# Pairing a Minibinder with a Strand of Lachnospiraceae Acylphosphatase

## How the starting design sits

The target is an acylphosphatase from Lachnospiraceae, possibly one domain of a longer protein. The binder is a 94-residue minibinder. Structures and binding outcomes alike are computed: they are a prediction model's reasonable guesses, and nothing here has been measured.

Target sequence: MTIRRYYKVYGEVQAVGFRHFSKVVADEYHLTGYVRNEYDGSVTIEVQGEEDIVRNFLEEVEKVSYHIEISRFSWENLAICSQETSFSIL

Starting design: RVEEYLKKIREAAKKGESVELKDDKKTERIRFKSKKGKSSKEELIKNLKEIKEQVDNPEKYPGVSPNLVEILKALREYAKEINDPEALKAAGLQ

Here is the predicted structure of the unmutated complex.
């Protein structure tokens, strides 16, 4: 089942490779979407693909690097974007 | 809603687990299990400081969850329950 999720992520999440590793994980699991640093120090992600992978996405990314520490995040399910073919670092 | 959040926070903090606190569409997930072996109290203090800053400064933190005020109230009540000076200070109660 394909789903799309919005994540807003707080913690030690900027300048720790989070966007890079998000792309690596997304490409490994054939997910689409984007990741963007925000000026308030948070990171915004929209990620789309297989439901179980999307639900566990942040956990998978956090496992990749010792320096990534997610303290809190908000999430919301979104409508899918059927024409999206890649995961982009913005 | 504060009482419901407090109940979930208390249970998650006791077990050292994450808690999900739901609004209409958005869900906040708060960690009480540290990646680096930090205690539930250390995670509580970190989240209190972060959430209080965001509630106190809404213009600096656009896009925060609308239920953050109620979450802060629940976290403050939990800080009072455990009566920890550092948690109370982080909550803005001392």
């Amino acid at each position: 089942m394909t789903i799309r999720r919005y994540y807003k992520v707080y913690g030690e999440v900027q300048a720790v490779g989070f966007r890079h590793f998000s792309k690596v994980v997304a490409d490994e699991y054939h997910l689409t979407g984007y990741v963007r640093n925000e000026y308030d120090g948070s990171v915004t992600i929209e990620v789309q693909g297989e439901e179980d992978i999307v639900r566990n996405f942040l956990e998978e990314v956090e496992k990749v690097s010792y320096h990534i520490e997610i303290s809190r995040f908000s999430w919301e399910n979104l409508a899918i974007c059927s024409q999206e073919t890649s995961f982009s670092i913005l | 809603r504060v009482e419901e959040y407090l109940k979930k926070i208390r249970e998650a903090a006791k077990k050292g687990e994450s808690v999900e606190l739901k609004d209409d569409k958005k869900t906040e997930r708060i960690r009480f299990k540290s990646k680096k072996g930090k205690s539930s109290k250390e995670e509580l203090i970190k989240n209190l400081k972060e959430i209080k800053e965001q509630v106190d400064n809404p213009e600096k933190y656009p896009g925060v969850s609308p239920n953050l005020v109620e979450i802060l109230k629940a976290l403050r009540e939990y800080a009072k329950e455990i009566n920890d000076p550092e948690a109370l200070k982080a909550a803005g109660l001392q």

In the modelled complex, the binder's strand 2 runs alongside a target strand. Backbone hydrogen bonds link the binder's Thr27, Arg29 and Arg31 to the target's Trp75, Phe73 and Ser71. Charge surrounds this pairing. The binder's Glu28 and Glu50 both form salt bridges with the target's Arg72, and the binder's Arg31 forms one with the target's Glu62.

The loop after strand 2 places the binder's Lys35 and Lys36 near the target's Glu62 to Ile68. Helix 2 lies across the target's Tyr10, Ser71 and Arg72, and the binder's Tyr61 rests on the target's Asp40 at the margin.

## Strand 2 and helix 2 around Arg72

The first variant combines Glu28 to Tyr, in strand 2, with Glu50 to Tyr, in helix 2. Introducing both mutations is predicted to lower binding to the target by a large margin, so the working design is unchanged. Both glutamates had paired with the target's Arg72, and Glu50 also hydrogen-bonded the target's Ser71. The model no longer settles on a reliable placement, so no new contacts can be read. A likely reason is that two neutral, bulky rings replace both negative charges facing Arg72.

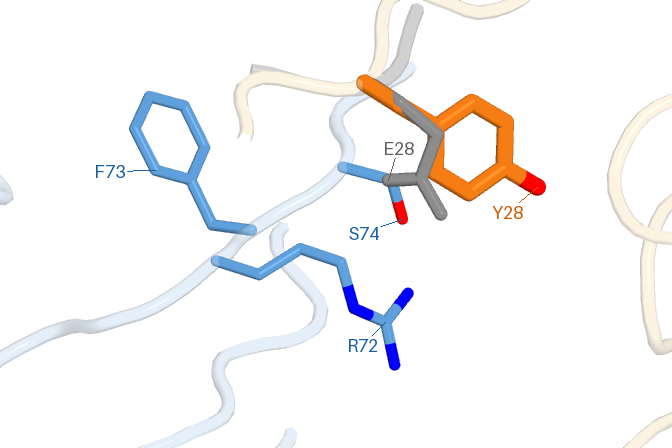
Close-up of the binder's Glu28 to Tyr, old side chain in gray and new one in orange, with the target's Arg72, Phe73 and Ser74 in blue. In every panel, a dashed line is a polar contact in that particular model; the text follows the consensus of the predictions, so the two can differ.

The next variant carries Glu50 to Met in helix 2 and Val64 to Thr in a loop. Against the target, this form is predicted to perform better than the running best, and both mutations are carried forward. Met50 gives up the contacts with the target's Ser71 and Arg72 and rests on the target's Tyr10 instead. Residue 64 stays at the fringe of Tyr10 either way. Methionine's greasy, flexible side chain plausibly suits the tyrosine ring, though the two mutations are not separated.

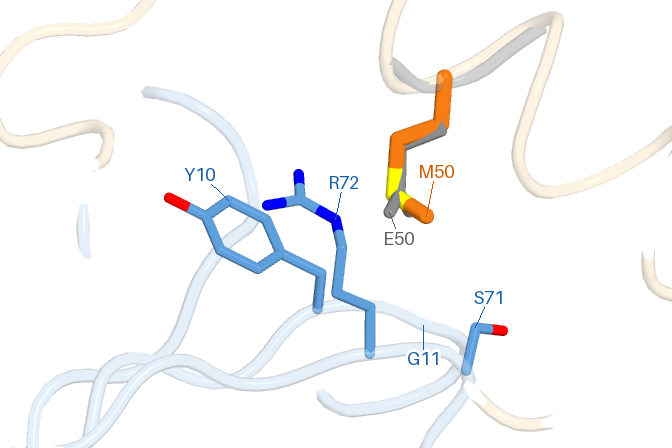
Close-up of the binder's Glu50 to Met, with the target's Tyr10, Gly11, Ser71 and Arg72.

Glu28 to His now comes together with Gln54 to Lys, in helix 2. Predicted annotation for the pair: strongly affinity-reducing, and the working design stays put. Glu28 had its salt bridge with the target's Arg72, and Gln54 a hydrogen bond to the same arginine. The model loses a dependable placement, so the new contacts are unknown. Lysine at 54 would bring positive charge towards Arg72, a plausible source of repulsion, but the variant does not isolate it.

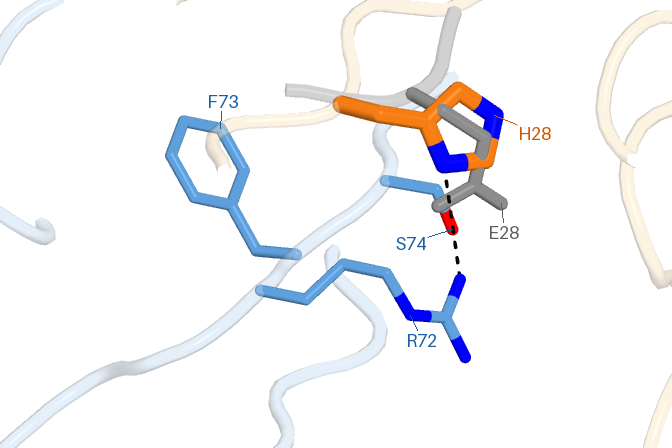
Close-up of the binder's Glu28 to His, with the target's Arg72, Phe73 and Ser74.

## The margins near Asp40, Glu69 and Glu76

Four mutations arrive together: Glu20 to Arg in strand 1, Asn47 to Gln in helix 2, and Lys60 to Arg and Tyr61 to Arg in a loop. Carrying them, the binder is predicted to form a far weaker interaction with the target than the running best does, and none is kept. Before the change, Tyr61 packed against the target's Asp40, while the other three made only marginal contacts. The modelled placement becomes unreliable. Arginine should in principle suit Asp40, so charge at that spot does not explain the loss, and no single mutation can be blamed.

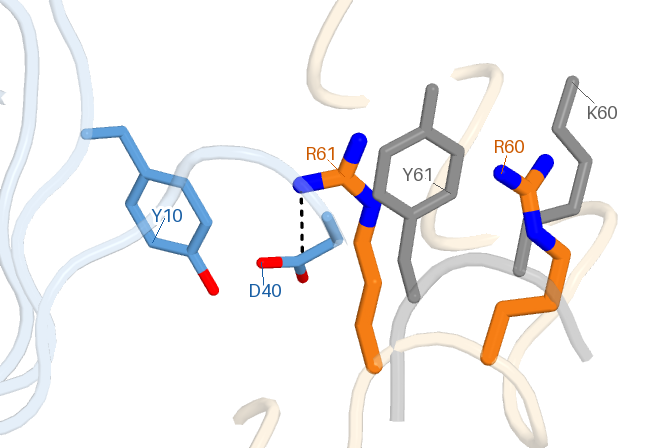
Close-up of the binder's Tyr61 to Arg and Lys60 to Arg, with the target's Tyr10 and Asp40.

The next variant pairs Glu20 to Thr, in strand 1, with Lys36 to Met, in the loop after strand 2. It shows much reduced predicted binding to the target, and the working design holds. In that design Lys36 packs on the target's Tyr66 and Glu69 and forms a salt bridge with Glu69. Met36 only grazes both. Thr20 loses what was already a slight contact with the target's Trp75. The likelier cause is the missing positive charge opposite Glu69.

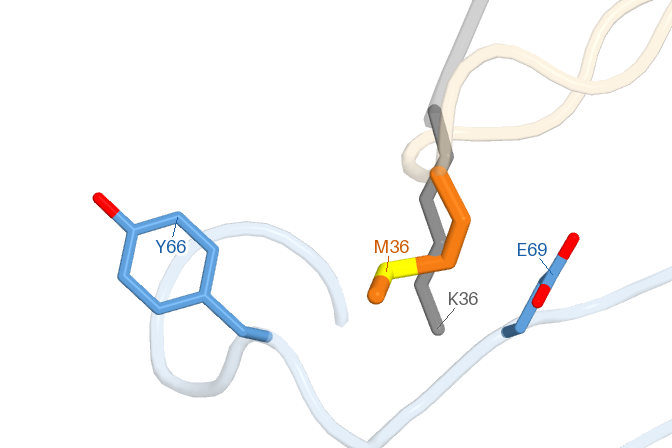
Close-up of the binder's Lys36 to Met, with the target's Tyr66 and Glu69.

Lys26 to His, in strand 2, is tested with Tyr61 to Phe, in the loop near Asp40. Introducing them is predicted to lower binding to the target by a large margin, and neither is adopted. Lys26 had packed on the target's Glu76; His26 makes only glancing contact with Glu76 and Trp75. Phe61 still packs on the target's Asp40, and the binder's Lys38 even gains a salt bridge with the target's Glu69. Histidine is shorter and mostly uncharged, so it probably serves Glu76 less well, though that seems a thin explanation for so large a drop.

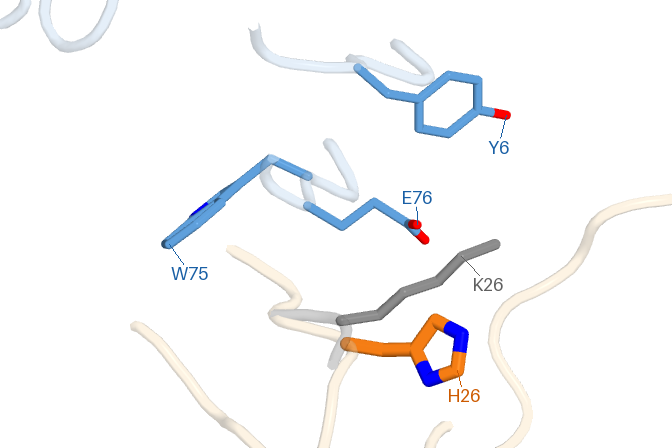
Close-up of the binder's Lys26 to His, with the target's Tyr6, Trp75 and Glu76.

## Position 50, between Asp40 and Arg72

Another set of four follows: Arg29 to Tyr in strand 2, Lys38 to Tyr in the following loop, and Glu43 to Met and Met50 to Arg in helix 2. Against the target, this form is predicted to perform better than the running best, and all four are carried forward. Tyr29 keeps the backbone pairing and packing with the target's Phe73. Tyr38, previously without steady contact, now hydrogen-bonds the target's Glu12 and packs on Glu12 and Glu69. Met43 newly packs on the target's Ser71. Arg50 keeps to the target's Tyr10 and adds a salt bridge with Asp40, despite sitting near the like-charged Arg72. The added contacts plausibly outweigh a few lost from the binder's Arg31, Lys35 and Lys36, but credit cannot be divided among the four.

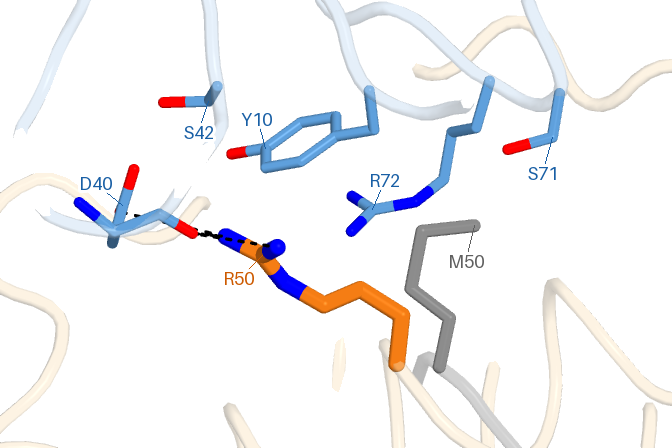
Close-up of the binder's Met50 to Arg, with the target's Tyr10, Asp40, Ser42, Ser71 and Arg72.

Glu28 to His returns on this new background, now with Glu81 to Asp in helix 3. Predicted annotation for the pair: affinity-neutral, so the working design remains as it was. His28 gives up the salt bridge with the target's Arg72 but still packs on the target's Ser74. Residue 81 has no steady target contact before or after. The binder's Asn47 gains a hydrogen bond to the target's Ser71, which may offset the lost charge pair.

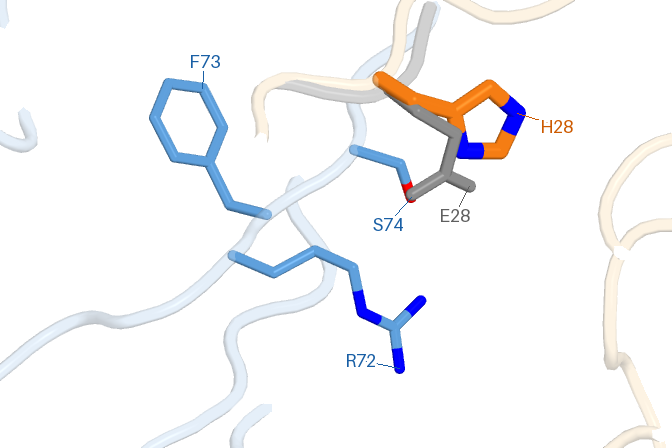
Close-up of the binder's Glu28 to His in the later background, with the target's Arg72, Phe73 and Ser74.

Next come Lys25 to Ser, in the loop before strand 2, and Arg50 to Tyr, in helix 2. Carrying both, the binder is predicted to form a much weaker interaction with the target than the running best does, and they are dropped. Tyr50 loses Arg50's packing on the target's Tyr10 and its salt bridge with Asp40, and settles on the target's Gly11. Residue 25 stays at the edge of the target's Trp75 and Glu76. The rigid ring probably fits poorly where a long, flexible chain had lain along Tyr10, although Lys25 to Ser may contribute.

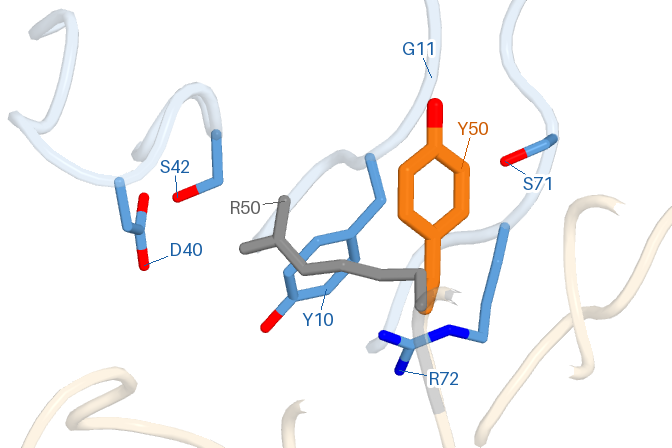
Close-up of the binder's Arg50 to Tyr, with the target's Tyr10, Gly11, Asp40, Ser42, Ser71 and Arg72.

## The paired strand and its charged loop

Glu28 to Ala, in strand 2, is joined by Lys36 to Arg, in the loop. The variant shows reduced predicted binding to the target, and the working design stands. Ala28 loses the salt bridge with the target's Arg72 and only brushes Phe73 and Ser74. Arg36 keeps the salt bridge with the target's Glu12 and the packing on Glu69, but loses its contacts with the target's His67. Alanine is probably too small to replace what Glu28 offered, with the change at 36 a possible second cause.

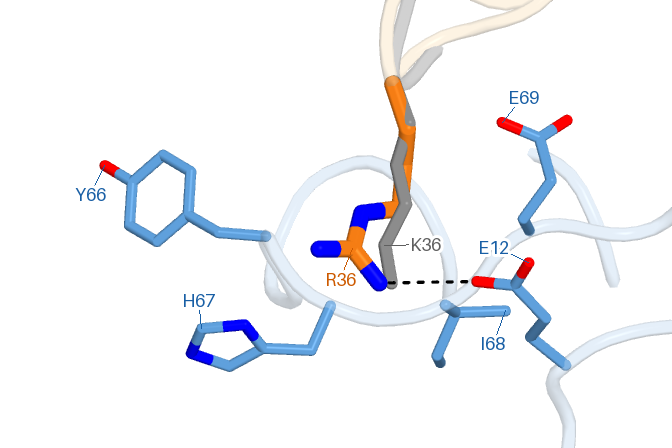
Close-up of the binder's Lys36 to Arg, with the target's Glu12, Tyr66, His67, Ile68 and Glu69.

Two arginines now become glutamine: Arg31 to Gln in strand 2 and Arg50 to Gln in helix 2. Introducing both is predicted to lower binding to the target, and neither is kept. Gln31 retains the backbone pairing with the target's Ser71 but loses the salt bridge with Glu62 and the packing on Ile70. Gln50 still packs on the target's Tyr10 but no longer reaches Asp40. The loss of positive charge opposite Glu62 is a reasonable suspect, though the two changes are not separated.

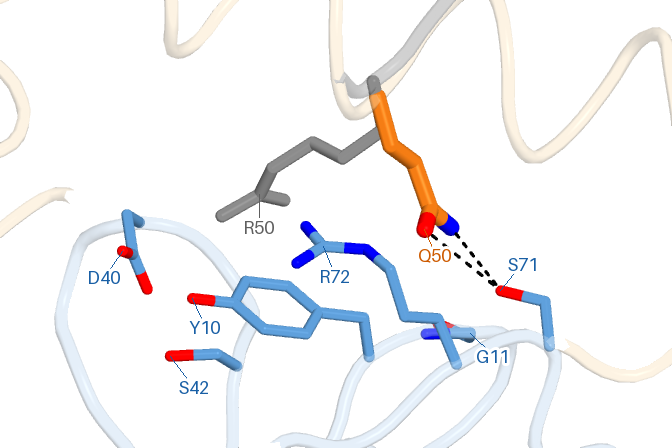
Close-up of the binder's Arg50 to Gln, with the target's Tyr10, Gly11, Asp40, Ser42, Ser71 and Arg72.

A broader change takes Lys25 to Arg, Lys35 to Phe and Lys36 to Phe in loops, and Lys46 to Glu in helix 2. Against the target, this form is predicted to perform far worse than the running best, which therefore stays. Lys35 had reached the backbone of the target's Glu62 and Ser65, while Lys36 and Lys46 both formed salt bridges with the target's Glu12. The model finds no trustworthy placement for the variant. Removing three positive charges from an acidic patch, and adding a negative one, plausibly works against binding.

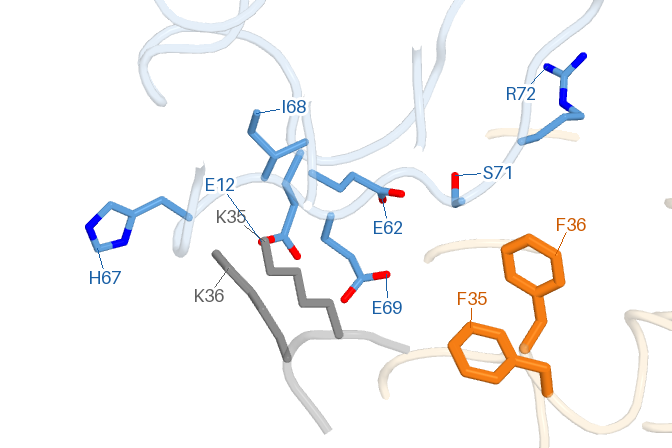
Close-up of the binder's Lys35 to Phe and Lys36 to Phe, laid onto the earlier design's pose, with the target's Glu12, Glu62, His67, Ile68, Glu69, Ser71 and Arg72.

The next combination is Lys26 to His and Thr27 to Pro in strand 2, Lys33 to Arg in the loop, and Arg50 to Ile in helix 2. Predicted annotation for the set: strongly affinity-reducing, so nothing is carried over. Pro27 loses the backbone pairing with the target's Trp75, and His26 loses its hold on the target's Glu76. Ile50 still packs on the target's Tyr10 but gives up Asp40, while residue 33 stays marginal. Proline lacks the backbone hydrogen that strand pairing uses, which makes it a strong suspect, not a proven one.

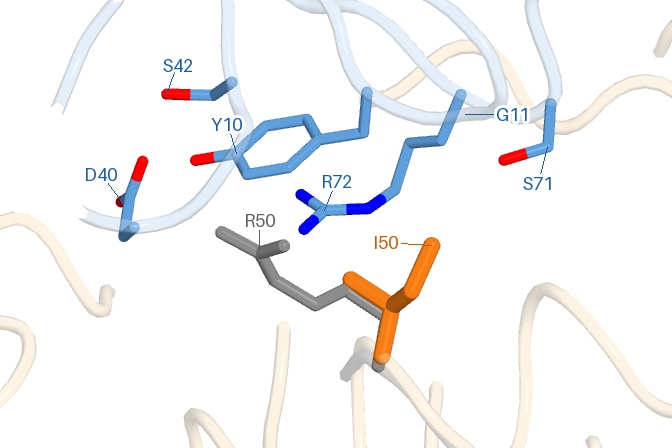
Close-up of the binder's Arg50 to Ile, with the target's Tyr10, Gly11, Asp40, Ser42, Ser71 and Arg72.

Lys25 to Arg appears again, now with Glu28 to Thr. Carrying both, the binder is predicted to form an interaction with the target that matches that of the running best, and the working design is retained. Arg25 gains a salt bridge with the target's Glu76. Thr28 exchanges Glu28's salt bridge with the target's Arg72 for packing against it. The gain at 25 may balance the loss at 28.

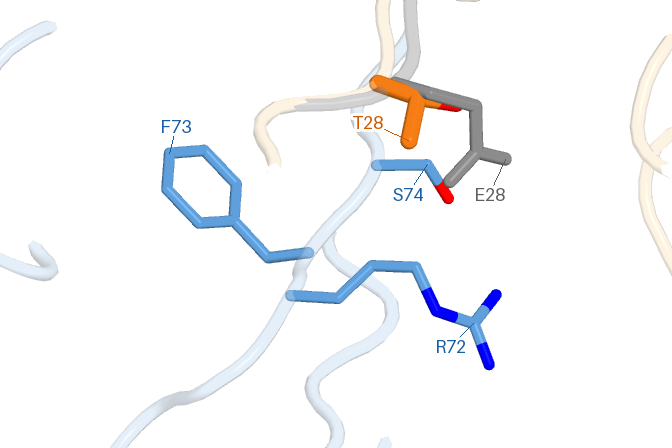
Close-up of the binder's Glu28 to Thr, with the target's Arg72, Phe73 and Ser74.

## Outlying loops, helix 3 and the face of helix 2

Two loop positions flanking strand 1 change together: Glu17 to Gly and Asp24 to Gly. The variant shows improved predicted binding to the target, and both mutations are carried forward. Neither residue has steady contact with the target before or after, so the contacts do not explain the gain. Glycine adds flexibility and removes two negative charges, but which of these matters, if either, is open.

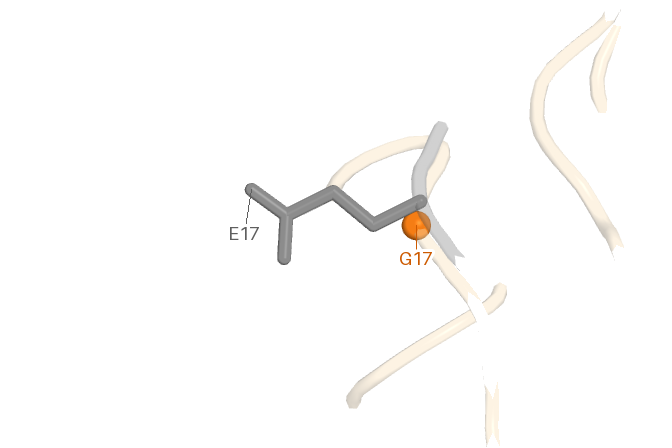
Close-up of the binder's Glu17 to Gly, where no target residue is close enough to be drawn.

Glu20 to Phe, in strand 1, is combined with Leu68 to Tyr, in helix 3. Introducing them is predicted to lower binding to the target by a large margin, and the working design is unchanged. Phe20 only skims the target's Phe73 and Trp75, while Tyr68 gains a hydrogen bond to the target's Tyr10. Elsewhere, the binder's Arg31 loses its packing on the target's Ile70, Lys36 its backbone hydrogen bond to Glu69, and Tyr38 its packing on Glu12. The larger rings may disturb the fit around them, outweighing the new bond.

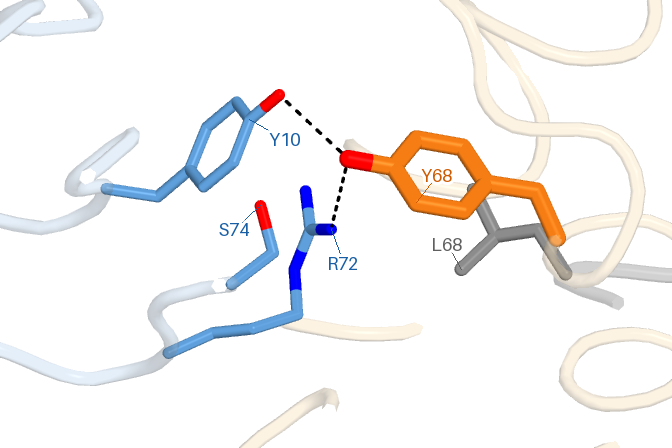
Close-up of the binder's Leu68 to Tyr, with the target's Tyr10, Arg72 and Ser74.

Lys35 to His, in the loop, now accompanies Ile51 to Asp, in helix 2. Against the target, this form is predicted to perform worse than the running best, and neither mutation is kept. His35 holds on to Lys35's hydrogen bonds and adds packing on the target's Glu62. Asp51 swaps Ile51's packing on the target's Arg72 for a salt bridge. Meanwhile the binder's Arg50 loses the target's Asp40, and Gln54 its packing on Tyr10. The new charge at 51 may upset its neighbours, so a salt bridge gained is no guarantee of a net benefit.

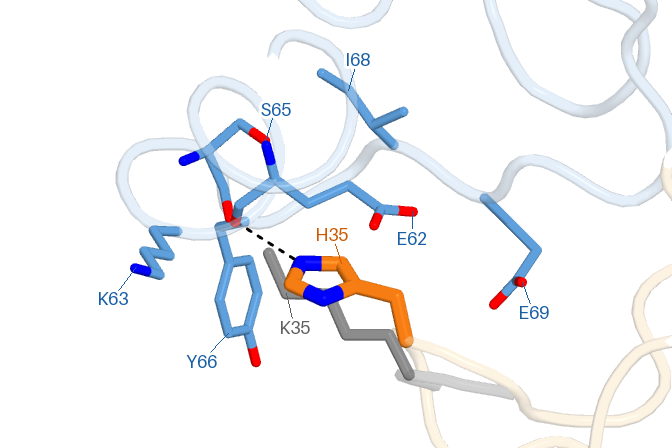
Close-up of the binder's Lys35 to His, with the target's Glu62, Lys63, Ser65, Tyr66, Ile68 and Glu69.

Tyr29 to Lys, in strand 2, is paired with Arg50 to Met, in helix 2. Predicted annotation for the pair: affinity-neutral, leaving the working design in place. Lys29 preserves both the backbone pairing and the packing with the target's Phe73. Met50 packs on the target's Tyr10 and Arg72 but loses Asp40, and the binder's Gln54 no longer packs on Tyr10. Methionine's fit against Tyr10 probably makes up for the missing salt bridge.

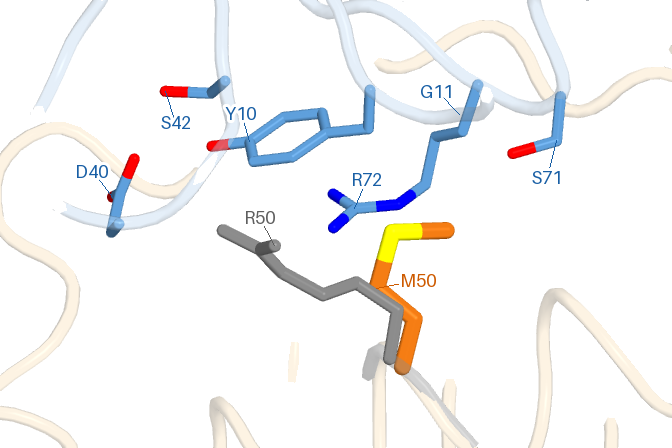
Close-up of the binder's Arg50 to Met, with the target's Tyr10, Gly11, Asp40, Ser42, Ser71 and Arg72.

## What this target wants from a binder

The best design overall is the one that gained Gly17 and Gly24. It also carries Tyr29, Tyr38, Met43, Arg50 and Thr64, and is predicted to bind far better than the starting design.

Final design: RVEEYLKKIREAAKKGGSVELKDGKKTEYIRFKSKKGYSSKEMLIKNLKRIKEQVDNPEKYPGTSPNLVEILKALREYAKEINDPEALKAAGLQ

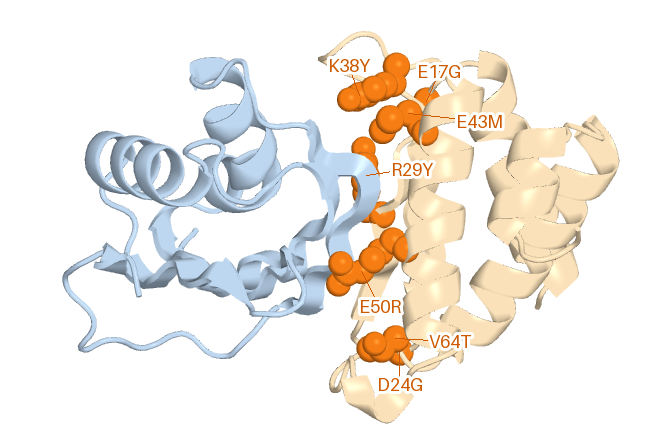
The whole final complex, with the target in pale blue, the binder in pale orange, and the side chains that differ from the start as orange spheres.

The predictions favor a binder strand that pairs cleanly with the target's Ser71, Phe73 and Trp75. Binder positions 27, 29 and 31 carry that pairing. Position 29 tolerates Tyr or Lys while the backbone bonds persist, whereas proline at 27 is best avoided. Arg31 is worth keeping for the target's Glu62, though its replacement was tested only alongside a change at 50.

Around the strand, the target is largely acidic, and positive side chains suit it. Lysine at 26 faces Glu76, and lysines at 35, 36 and 46 serve the patch around Glu12, Glu62 and Glu69. Methionine or phenylalanine at 36 goes with large predicted losses, always in company with other mutations. Tyr38 adds an aromatic contact with Glu12 and Glu69 in a variant that improves, though its own share is unknown.

The target's Arg72 is the exception to the acidic pattern. Glu28 pairs with it, yet His or Thr at 28 can match the working design in the later background, while Ala falls short alongside a change at 36. Lysine at 54 and aspartate at 51 both look risky nearby, without being isolated.

At position 50, a long, flexible side chain that lies on the target's Tyr10 seems to matter more than any one charge. Arg and Met come out level, Met with Lys at 29, while Tyr, Gln and Ile all appear in weaker variants. Finally, the gain from glycine at 17 and 24 suggests that positions away from the interface deserve testing too, even when the contacts cannot say why.